The target is an immunity protein from Gammaproteobacteria: MIDFKAMIEKERVYDVVSFFAGCTKGIGYPQLDNFFVRYRFNVVSNGELSKVFDEMLRDGVVNFGNKMLVIKGPNWKEPKFVTEKKYGIS

The starting binder is a 117-residue nanobody: EVQLVESGGGLVQPGGSLTLSCAASGFPVSNARMAWYRQAPGKKRELVAFILEYGSTNYMDSVKGRFTISRDNAKNSVYLQMNSLRAEDTAVYYCAARNFRRGAESWGQGTLVTVSS

Structure prediction before any mutation:
């Protein structure tokens, strides 16, 4: 069971977005937004989430796929905390 | 007080065009994720398009290339340009904003679009 609260609170916004984009089916932007609203609202309310996401989209780290999903872009890289299997990641 | 007021809905023939408007008050539209949703009778509300604070946009697959979301910060308004309308686009269209307070989306009352021969 992944500890999303700890992950979202402790990791850089960039790395959290990368994690969700790298999940098997990716994530819808509203669901991504809701994760941050739930666990780290200031990142949404101060505009950081949308700024970071826009930069990641521009840089090819993430992309939009079918059904408005956020998915891996061509320059996507696995976040270090995923490689280290933190927060209950297998 | 946050208010969103939609306008521009109506009856249009297939292949026609409409522009929906959403006038916002109580917050700058540049400081929120703005979105259009639609709900057809008997169906769940679905996300049609959004525009992020820094201008990134996306669309549901069936409207890509036909619909364009845009923002006018001076008029504090968001628009949905709908071209090449089809019967399946018939729905009540809602403007929504993700505001700065926890969890709340603000919603307009909706504007009806009917695409029929």
């Amino acid at each position: 069971m992944i500890d999303f609260k700890a992950m979202i609170e402790k990791e850089r916004v960039y790395d959290v977005v990368s994690f969700f984009a790298g999940c098997t089916k990716g994530i819808g932007y509203p669901q991504l937004d809701n994760f941050f609203v739930r666990y780290r609202f200031n990142v949404v309310s101060n505009g950081e989430l949308s700024k970071v996401f826009d930069e990641m989209l521009r840089d090819g780290v993430v992309n939009f796929g079918n059904k408005m999903l956020v998915i891996k872009g061509p320059n996507w890289k696995e976040p270090k905390f995923v490689t280290e299997k933190k927060y209950g990641i297998s | 007080e946050v208010q969103l007021v939609e306008s521009g809905g109506g009856l249009v023939q297939p292949g026609g065009s409409l522009t929906l408007s959403c006038a916002a008050s109580g917050f700058p539209v540049s400081n929120a994720r703005m979105a259009w949703y639609r709900q057809a009778p008997g169906k769940k509300r679905e996300l049609v398009a959004f525009i992020l604070e820094y201008g990134s946009t996306n669309y549901m697959d069936s409207v890509k290339g036909r619909f364009t979301i845009s923002r006018d910060n001076a008029k504090n308004s968001v628009y949905l340009q709908m071209n090449s309308l089809r019967a399946e686009d018939t729905a009540v269209y809602y403007c929504a904003a993700r505001n700065f307070r926890r969890g709340a989306e603000s919603w307009g009352q909706g504007t009806l679009v009917t695409v029929s021969s």

The site combines target helices, bearing Tyr29, Asp33, Ser50, Phe53 and Asp54, with strands bearing Phe64 and Met68. The nanobody meets it with its three binding loops, CDR1 to CDR3, and some framework residues. Numbering is sequential along each chain and follows no antibody scheme. All structures and binding effects here are computed predictions, not laboratory measurements.

Each mutant is built on and compared with the reference, the best design so far. Mutations are always in the binder, and target residues are labelled as such.

## Mutant 1

Tyr54 to Gly and Asn58 to Gly both alter CDR2. Tyr54 lies against target Ser50, Lys51 and Asp54, and Asn58 against target Phe64 and Met68. The predicted verdict is a loss. No reliable pose emerges, though removing two side chains plausibly costs packing and loosens the loop.

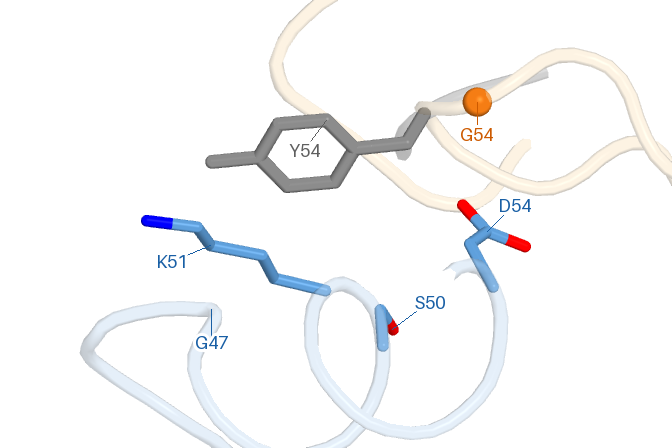
Tyr54 to Gly near target Ser50, Lys51 and Asp54, with the old side chain gray, the new one orange and target residues blue. Here and below, any dashes link polar atoms that lie close in one sampled model; the discussion ignores those that don't recur across predictions.

## Mutant 2

Ser56 to Met replaces a CDR2 hydrogen bond partner of target Asp54, while Arg101 to Tyr changes a CDR3 residue grazing target Phe41. With these mutations, the modelled interaction is undermined. The new geometry is uncertain, but methionine lacks serine's hydroxyl, which may matter.

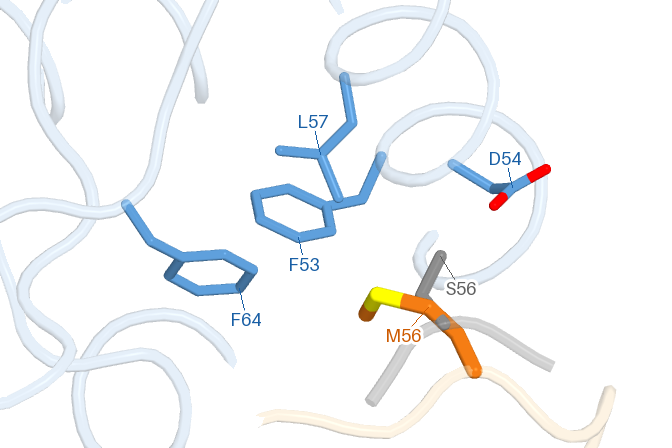
Ser56 to Met near target Asp54, Leu57 and Phe64.

## Mutant 3

Arg33 to Gly, in CDR1, accompanies Tyr54 to Pro. Arg33 rests on target Tyr29, and Tyr54 on target Ser50, Lys51 and Asp54. Versus the reference, this mutant is predicted to bind worse. It cannot be placed reliably; lost packing and altered backbone flexibility are both possible causes.

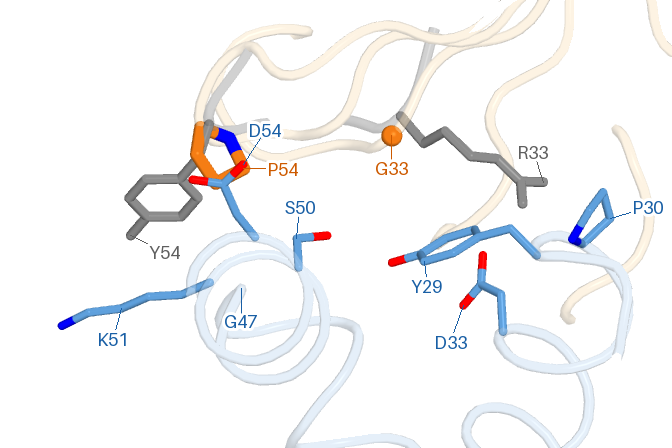
Arg33 to Gly and Tyr54 to Pro near target Tyr29, Asp33, Ser50 and Asp54.

## Mutant 4

Arg98 to Glu reverses a CDR3 charge. The arginine forms a salt bridge with target Asp33 and a hydrogen bond with target Asn34. The expected effect is to reduce binding. There is no dependable structure, but glutamate probably turns attraction to that aspartate into repulsion.

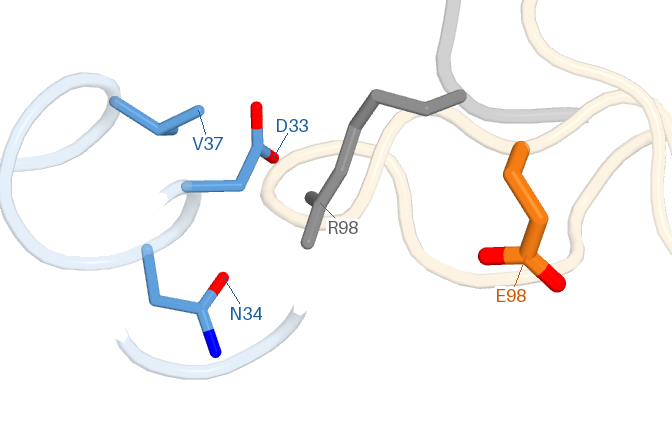
Arg98 to Glu near target Asp33, Asn34 and Val37.

## Mutant 5

Tyr54 to His changes the ring against target Ser50, Lys51 and Asp54, and Asn58 to Leu replaces the amide against target Phe64 and Met68. Predicted affinity goes down. The pose is unresolved, though histidine's smaller ring may cover the helix less well.

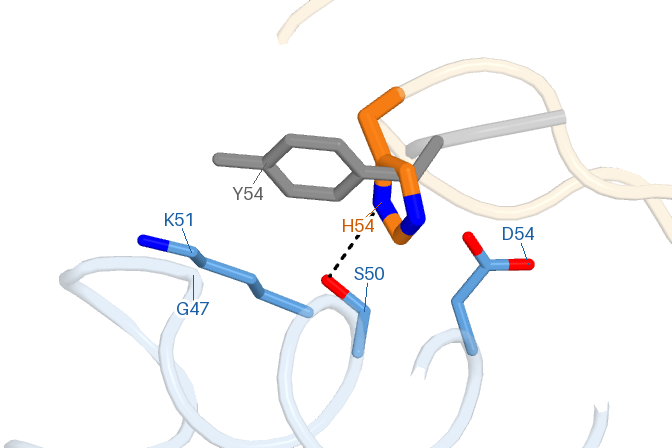
Tyr54 to His near target Ser50, Lys51 and Asp54.

## Mutant 6

Glu53 to Ile comes with Gly103 to Pro. In CDR2, Glu53 touches and hydrogen-bonds to target Ser50; in CDR3, Gly103 skims target Val37 and Phe41. Computed binding is far better than that of the reference, and both mutations carry forward.

Ile53 keeps contact with target Ser50 without the hydrogen bond, and Pro103 settles against target Phe41, while binder Asn58 loses target Met68. Proline may stiffen the loop, and removing a negative charge near target Asp54 may help, but their contributions cannot be separated.

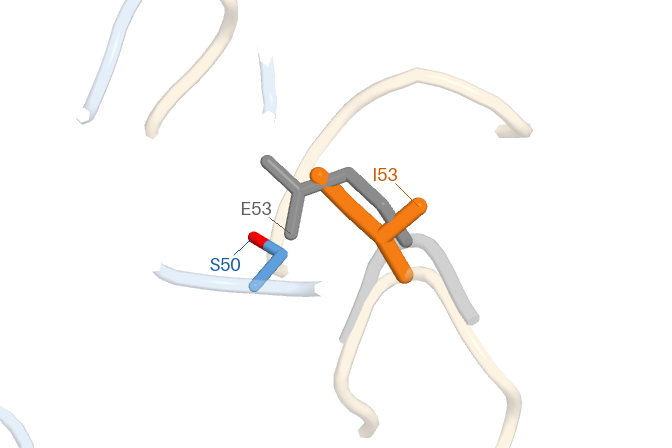
Glu53 to Ile beside target Ser50.

## Mutant 7

Tyr54 to Asn and Phe100 to His replace two large rings. Tyr54 covers target Ser50, Lys51 and Asp54, while Phe100, in CDR3, meets target Ser45 and Gly47. The computed verdict is a large loss. No convincing pose results; asparagine may be too small to replace tyrosine's surface.

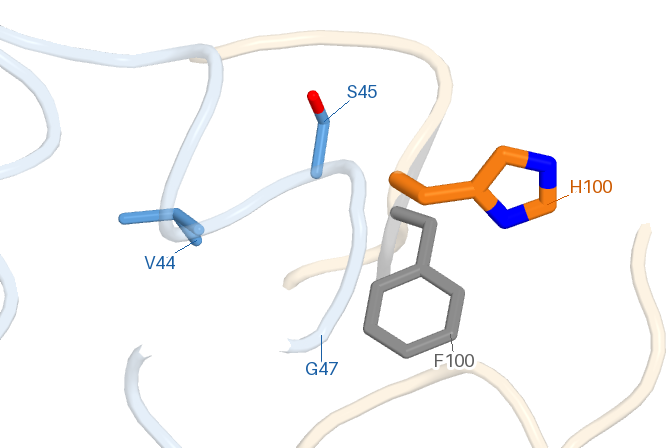
Phe100 to His near target Val44, Ser45 and Gly47.

## Mutant 8

Thr57 to Gln and Asn58 to Trp change CDR2 neighbours at target Phe64, which Thr57 brushes and Asn58 leans on. Owing to this pair, the predicted interaction is severely undermined. Tryptophan may crowd the strands, although there is no trustworthy pose to check.

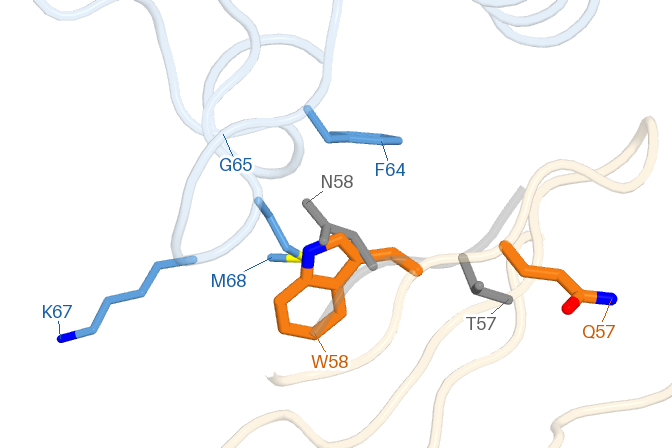
Thr57 to Gln and Asn58 to Trp near target Phe64, Gly65, Lys67 and Met68.

## Mutant 9

Asn58 to Tyr alone changes that same contact with target Phe64. Versus the reference, it is expected to bind far worse. Tyr58 touches target Leu57 and Phe64 and hydrogen-bonds to target Asp54, but the binder's framework Asp61 loses its hydrogen bond to the backbone of target Lys67. The ring may gain local contacts by displacing the wider interface.

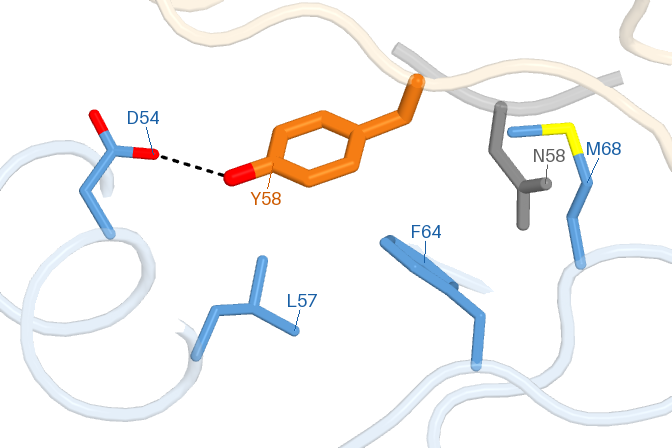
Asn58 to Tyr near target Asp54, Leu57, Phe64 and Met68.

## Mutant 10

Leu52 to Phe joins Asn58 to Ile in CDR2. Leu52 sits against target Tyr29 and Phe53, and Asn58 against target Phe64. What this does to modelled binding is reduce it sharply. The complex is poorly defined; added bulk at 52 or branching at 58 could spoil the fit.

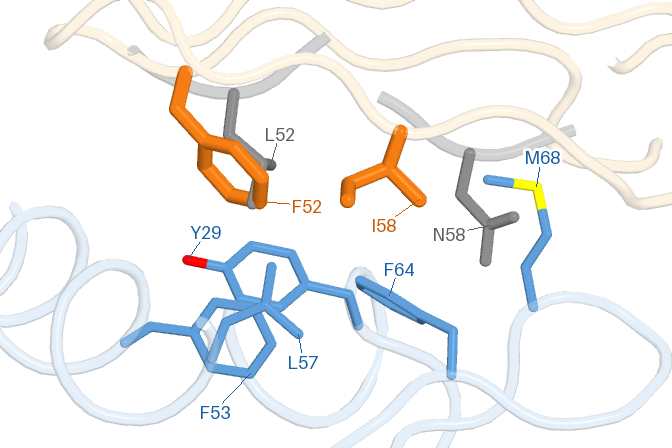
Leu52 to Phe and Asn58 to Ile near target Tyr29, Phe53 and Phe64.

## Mutant 11

Asn58 to Pro and Pro103 to Glu change residues touching target Phe64 and Phe41, respectively. Predicted affinity stays about the same, and the reference is retained.

Pro58 reaches target Phe64 and Met68, and Glu103 target Val37 and Phe41. Binder Leu52 also meets target Phe64, while target Asp33 gains a salt bridge from binder Arg33 and packing from binder Arg98. These additions may offset a cost of losing proline at 103, or both mutations may be nearly neutral.

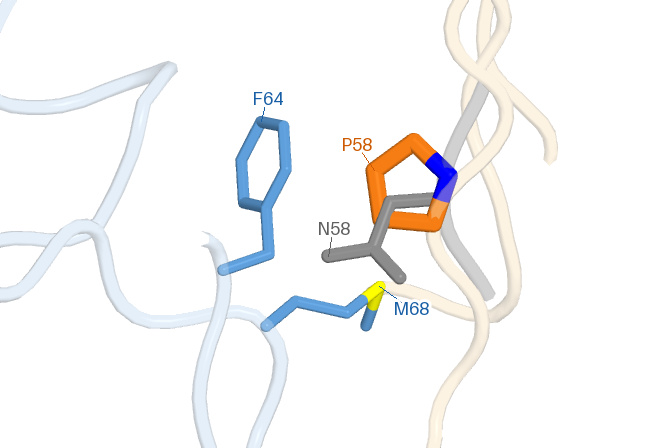
Asn58 to Pro near target Phe64 and Met68.

## Mutant 12

Phe50 to Met and Leu52 to Phe rearrange CDR2's hydrophobic patch. Phe50 contacts target Tyr29, Phe64 and Met68; Leu52 contacts target Tyr29 and Phe53. Predicted binding is far worse than that of the reference.

Contact with target Phe64 passes from position 50 to 52. Binder Arg33, Asn58 and Arg98 gain contacts, but Asp61 loses its bond to target Lys67. Moving the ring may change how the nanobody sits.

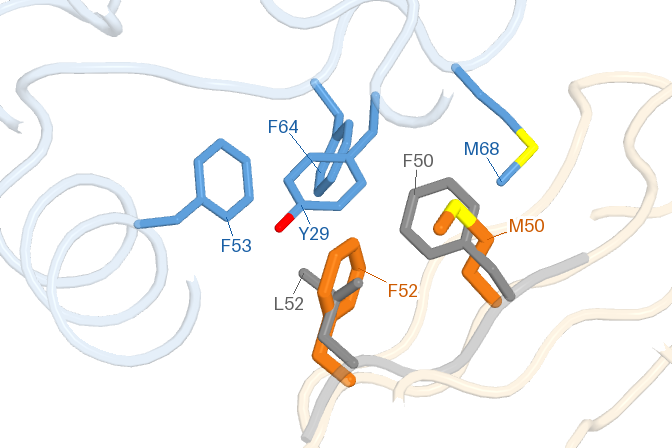
Phe50 to Met and Leu52 to Phe near target Tyr29, Phe53, Phe64 and Met68.

## Mutant 13

Ile53 to Leu accompanies Tyr54 to His. Both old residues touch target Ser50, and Tyr54 also covers target Lys51 and Asp54. The modelled verdict is a loss. Leu53 preserves its contact, whereas His54 holds only target Asp54, now with a hydrogen bond. That bond may be a poor trade for broader packing.

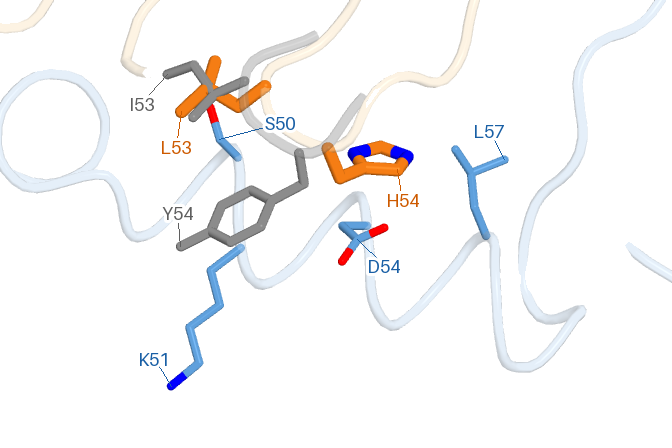
Ile53 to Leu and Tyr54 to His near target Ser50, Lys51 and Asp54.

## Mutant 14

Tyr54 to Leu and Ser56 to Gly act near target Asp54, which Tyr54 touches and Ser56 hydrogen-bonds to in the starting design. With this pair, the computed interaction is greatly weakened. No clear pose is found; leucine may substitute poorly for a flat ring, and glycine may loosen CDR2.

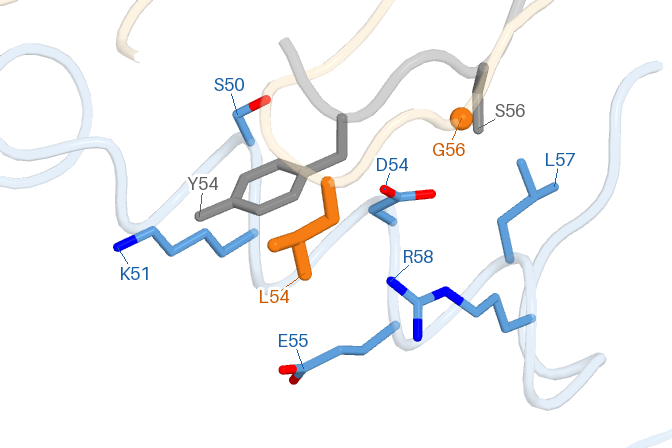
Tyr54 to Leu and Ser56 to Gly near target Ser50, Lys51, Asp54 and Leu57.

## Mutant 15

Ile53 to Thr and Asn58 to Leu change contacts with target Ser50 and Phe64, respectively. Versus the reference, the mutant is predicted to bind far worse. Its placement is uncertain, leaving reduced hydrophobic surface at 53 and awkward shape at 58 as possible explanations.

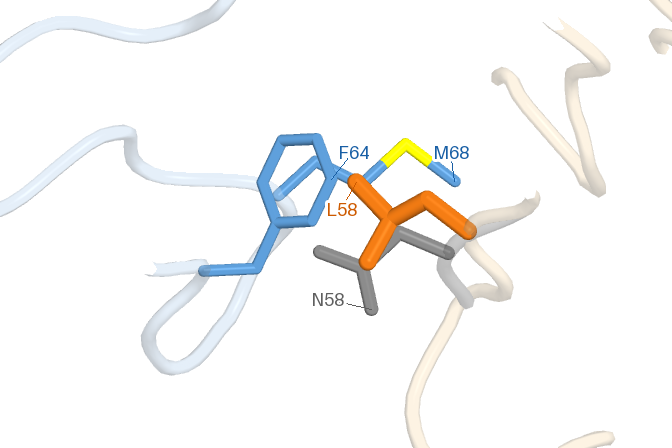
Asn58 to Leu near target Phe64 and Met68.

## Mutant 16

Asn99 to Asp adds a negative charge at a CDR3 position with no persistent target contact. What it does to predicted binding is improve it greatly, and this mutant becomes the reference.

Asp99 makes no lasting contact either. Binder Arg33 regains the packing on target Tyr29 seen at the start, and binder Arg98 loses its hydrogen bond to target Asn34. These contacts do not explain the gain; an effect on loop shape is one possibility.

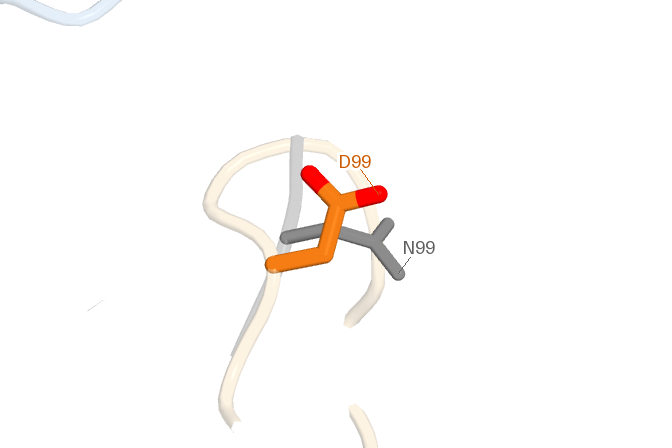
Asn99 to Asp, with no target residue close enough to draw.

## Mutant 17

Asn58 to Ala comes with Phe100 to Gln. In this reference, Asn58 touches target Phe64 and Met68, and Phe100 target Ser45 and Gly47. Predicted affinity goes up, and both mutations are kept.

Ala58 retains both contacts, while Gln100 only brushes the target from Phe41 to Ser50. Binder Arg33 adds packing on target Pro30 and a salt bridge to target Asp33. A methyl group seems sufficient against the hydrophobic strand residues, though either mutation could drive the gain.

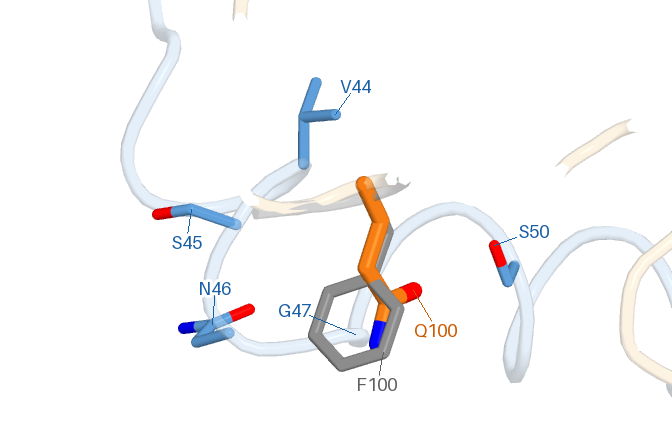
Phe100 to Gln near target Val44, Ser45, Gly47 and Ser50.

## Mutant 18

Ser56 to Thr and Gln100 to Asn alter two light contacts. Ser56 now only grazes target Asp54, Leu57 and Phe64, and Gln100 the region around target Val44. Expected binding is worse than that of the reference. Thr56 presses on target Leu57, and Asn100 touches target Val44 and hydrogen-bonds to its backbone. These closer contacts leave the loss unexplained.

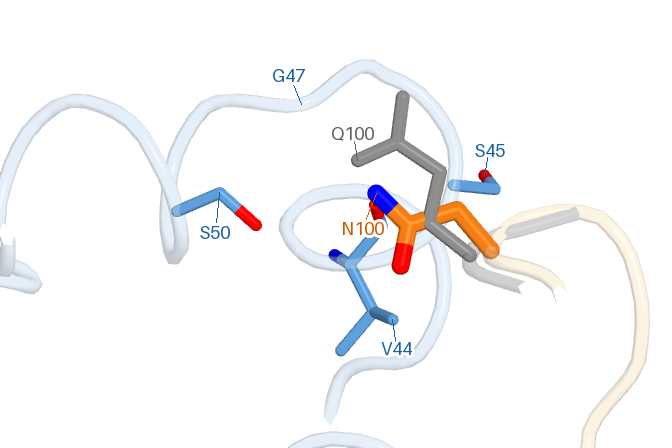
Gln100 to Asn near target Val44, Ser45, Gly47 and Ser50.

## Mutant 19

Ala58 to Arg and Gln100 to Arg add positive charges. Ala58 rests on target Phe64 and Met68, while Gln100 skims the region around target Val44. The predicted verdict is a loss.

Arg58 keeps both contacts, and Arg100 meets target Val44 and hydrogen-bonds to the backbone of target Ser45. However, binder Arg33 loses target Pro30 and its salt bridge to target Asp33, and binder Phe50 loses target Tyr29. The long side chains may push the central interface out of place.

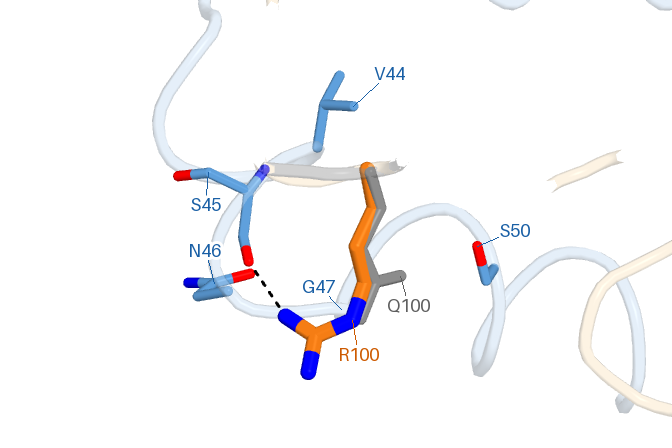
Gln100 to Arg near target Val44, Ser45, Gly47 and Ser50.

## The resulting design

Mutant 17 ranks best, with a confidently modelled interface and far better predicted binding than the start. It carries Glu53 to Ile, Asn58 to Ala, Asn99 to Asp, Phe100 to Gln and Gly103 to Pro.

Its sequence is: EVQLVESGGGLVQPGGSLTLSCAASGFPVSNARMAWYRQAPGKKRELVAFILIYGSTAYMDSVKGRFTISRDNAKNSVYLQMNSLRAEDTAVYYCAARDQRRPAESWGQGTLVTVSS

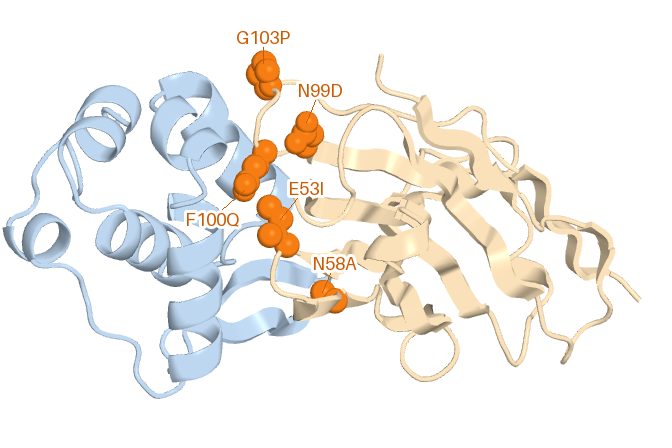
The final complex, with the target pale blue, the binder pale orange and side chains differing from the start as orange spheres.

The predictions favor a hydrophobic CDR2 core, with Phe50 and Leu52 together covering target Tyr29, Phe53, Phe64 and Met68, and Ile53 and the broad ring of Tyr54 along the helix bearing target Ser50. Position 58 appears best kept compact, as alanine. Positive side chains at binder 33 and 98 pair with target Asp33, while framework Leu47 and Asp61 hold target Met68 and the backbone of target Lys67. In CDR3, the predictions favor Asp99 on its own evidence, and Gln100 and Pro103 as members of paired mutations.

They disfavor a negative charge at binder 98 and a large ring at 58. Every mutant replacing Tyr54 or Ser56, or enlarging Leu52, also ranks lower, although each carries another mutation. Above all, they favor preserving the overall fit over adding local contacts that disturb it.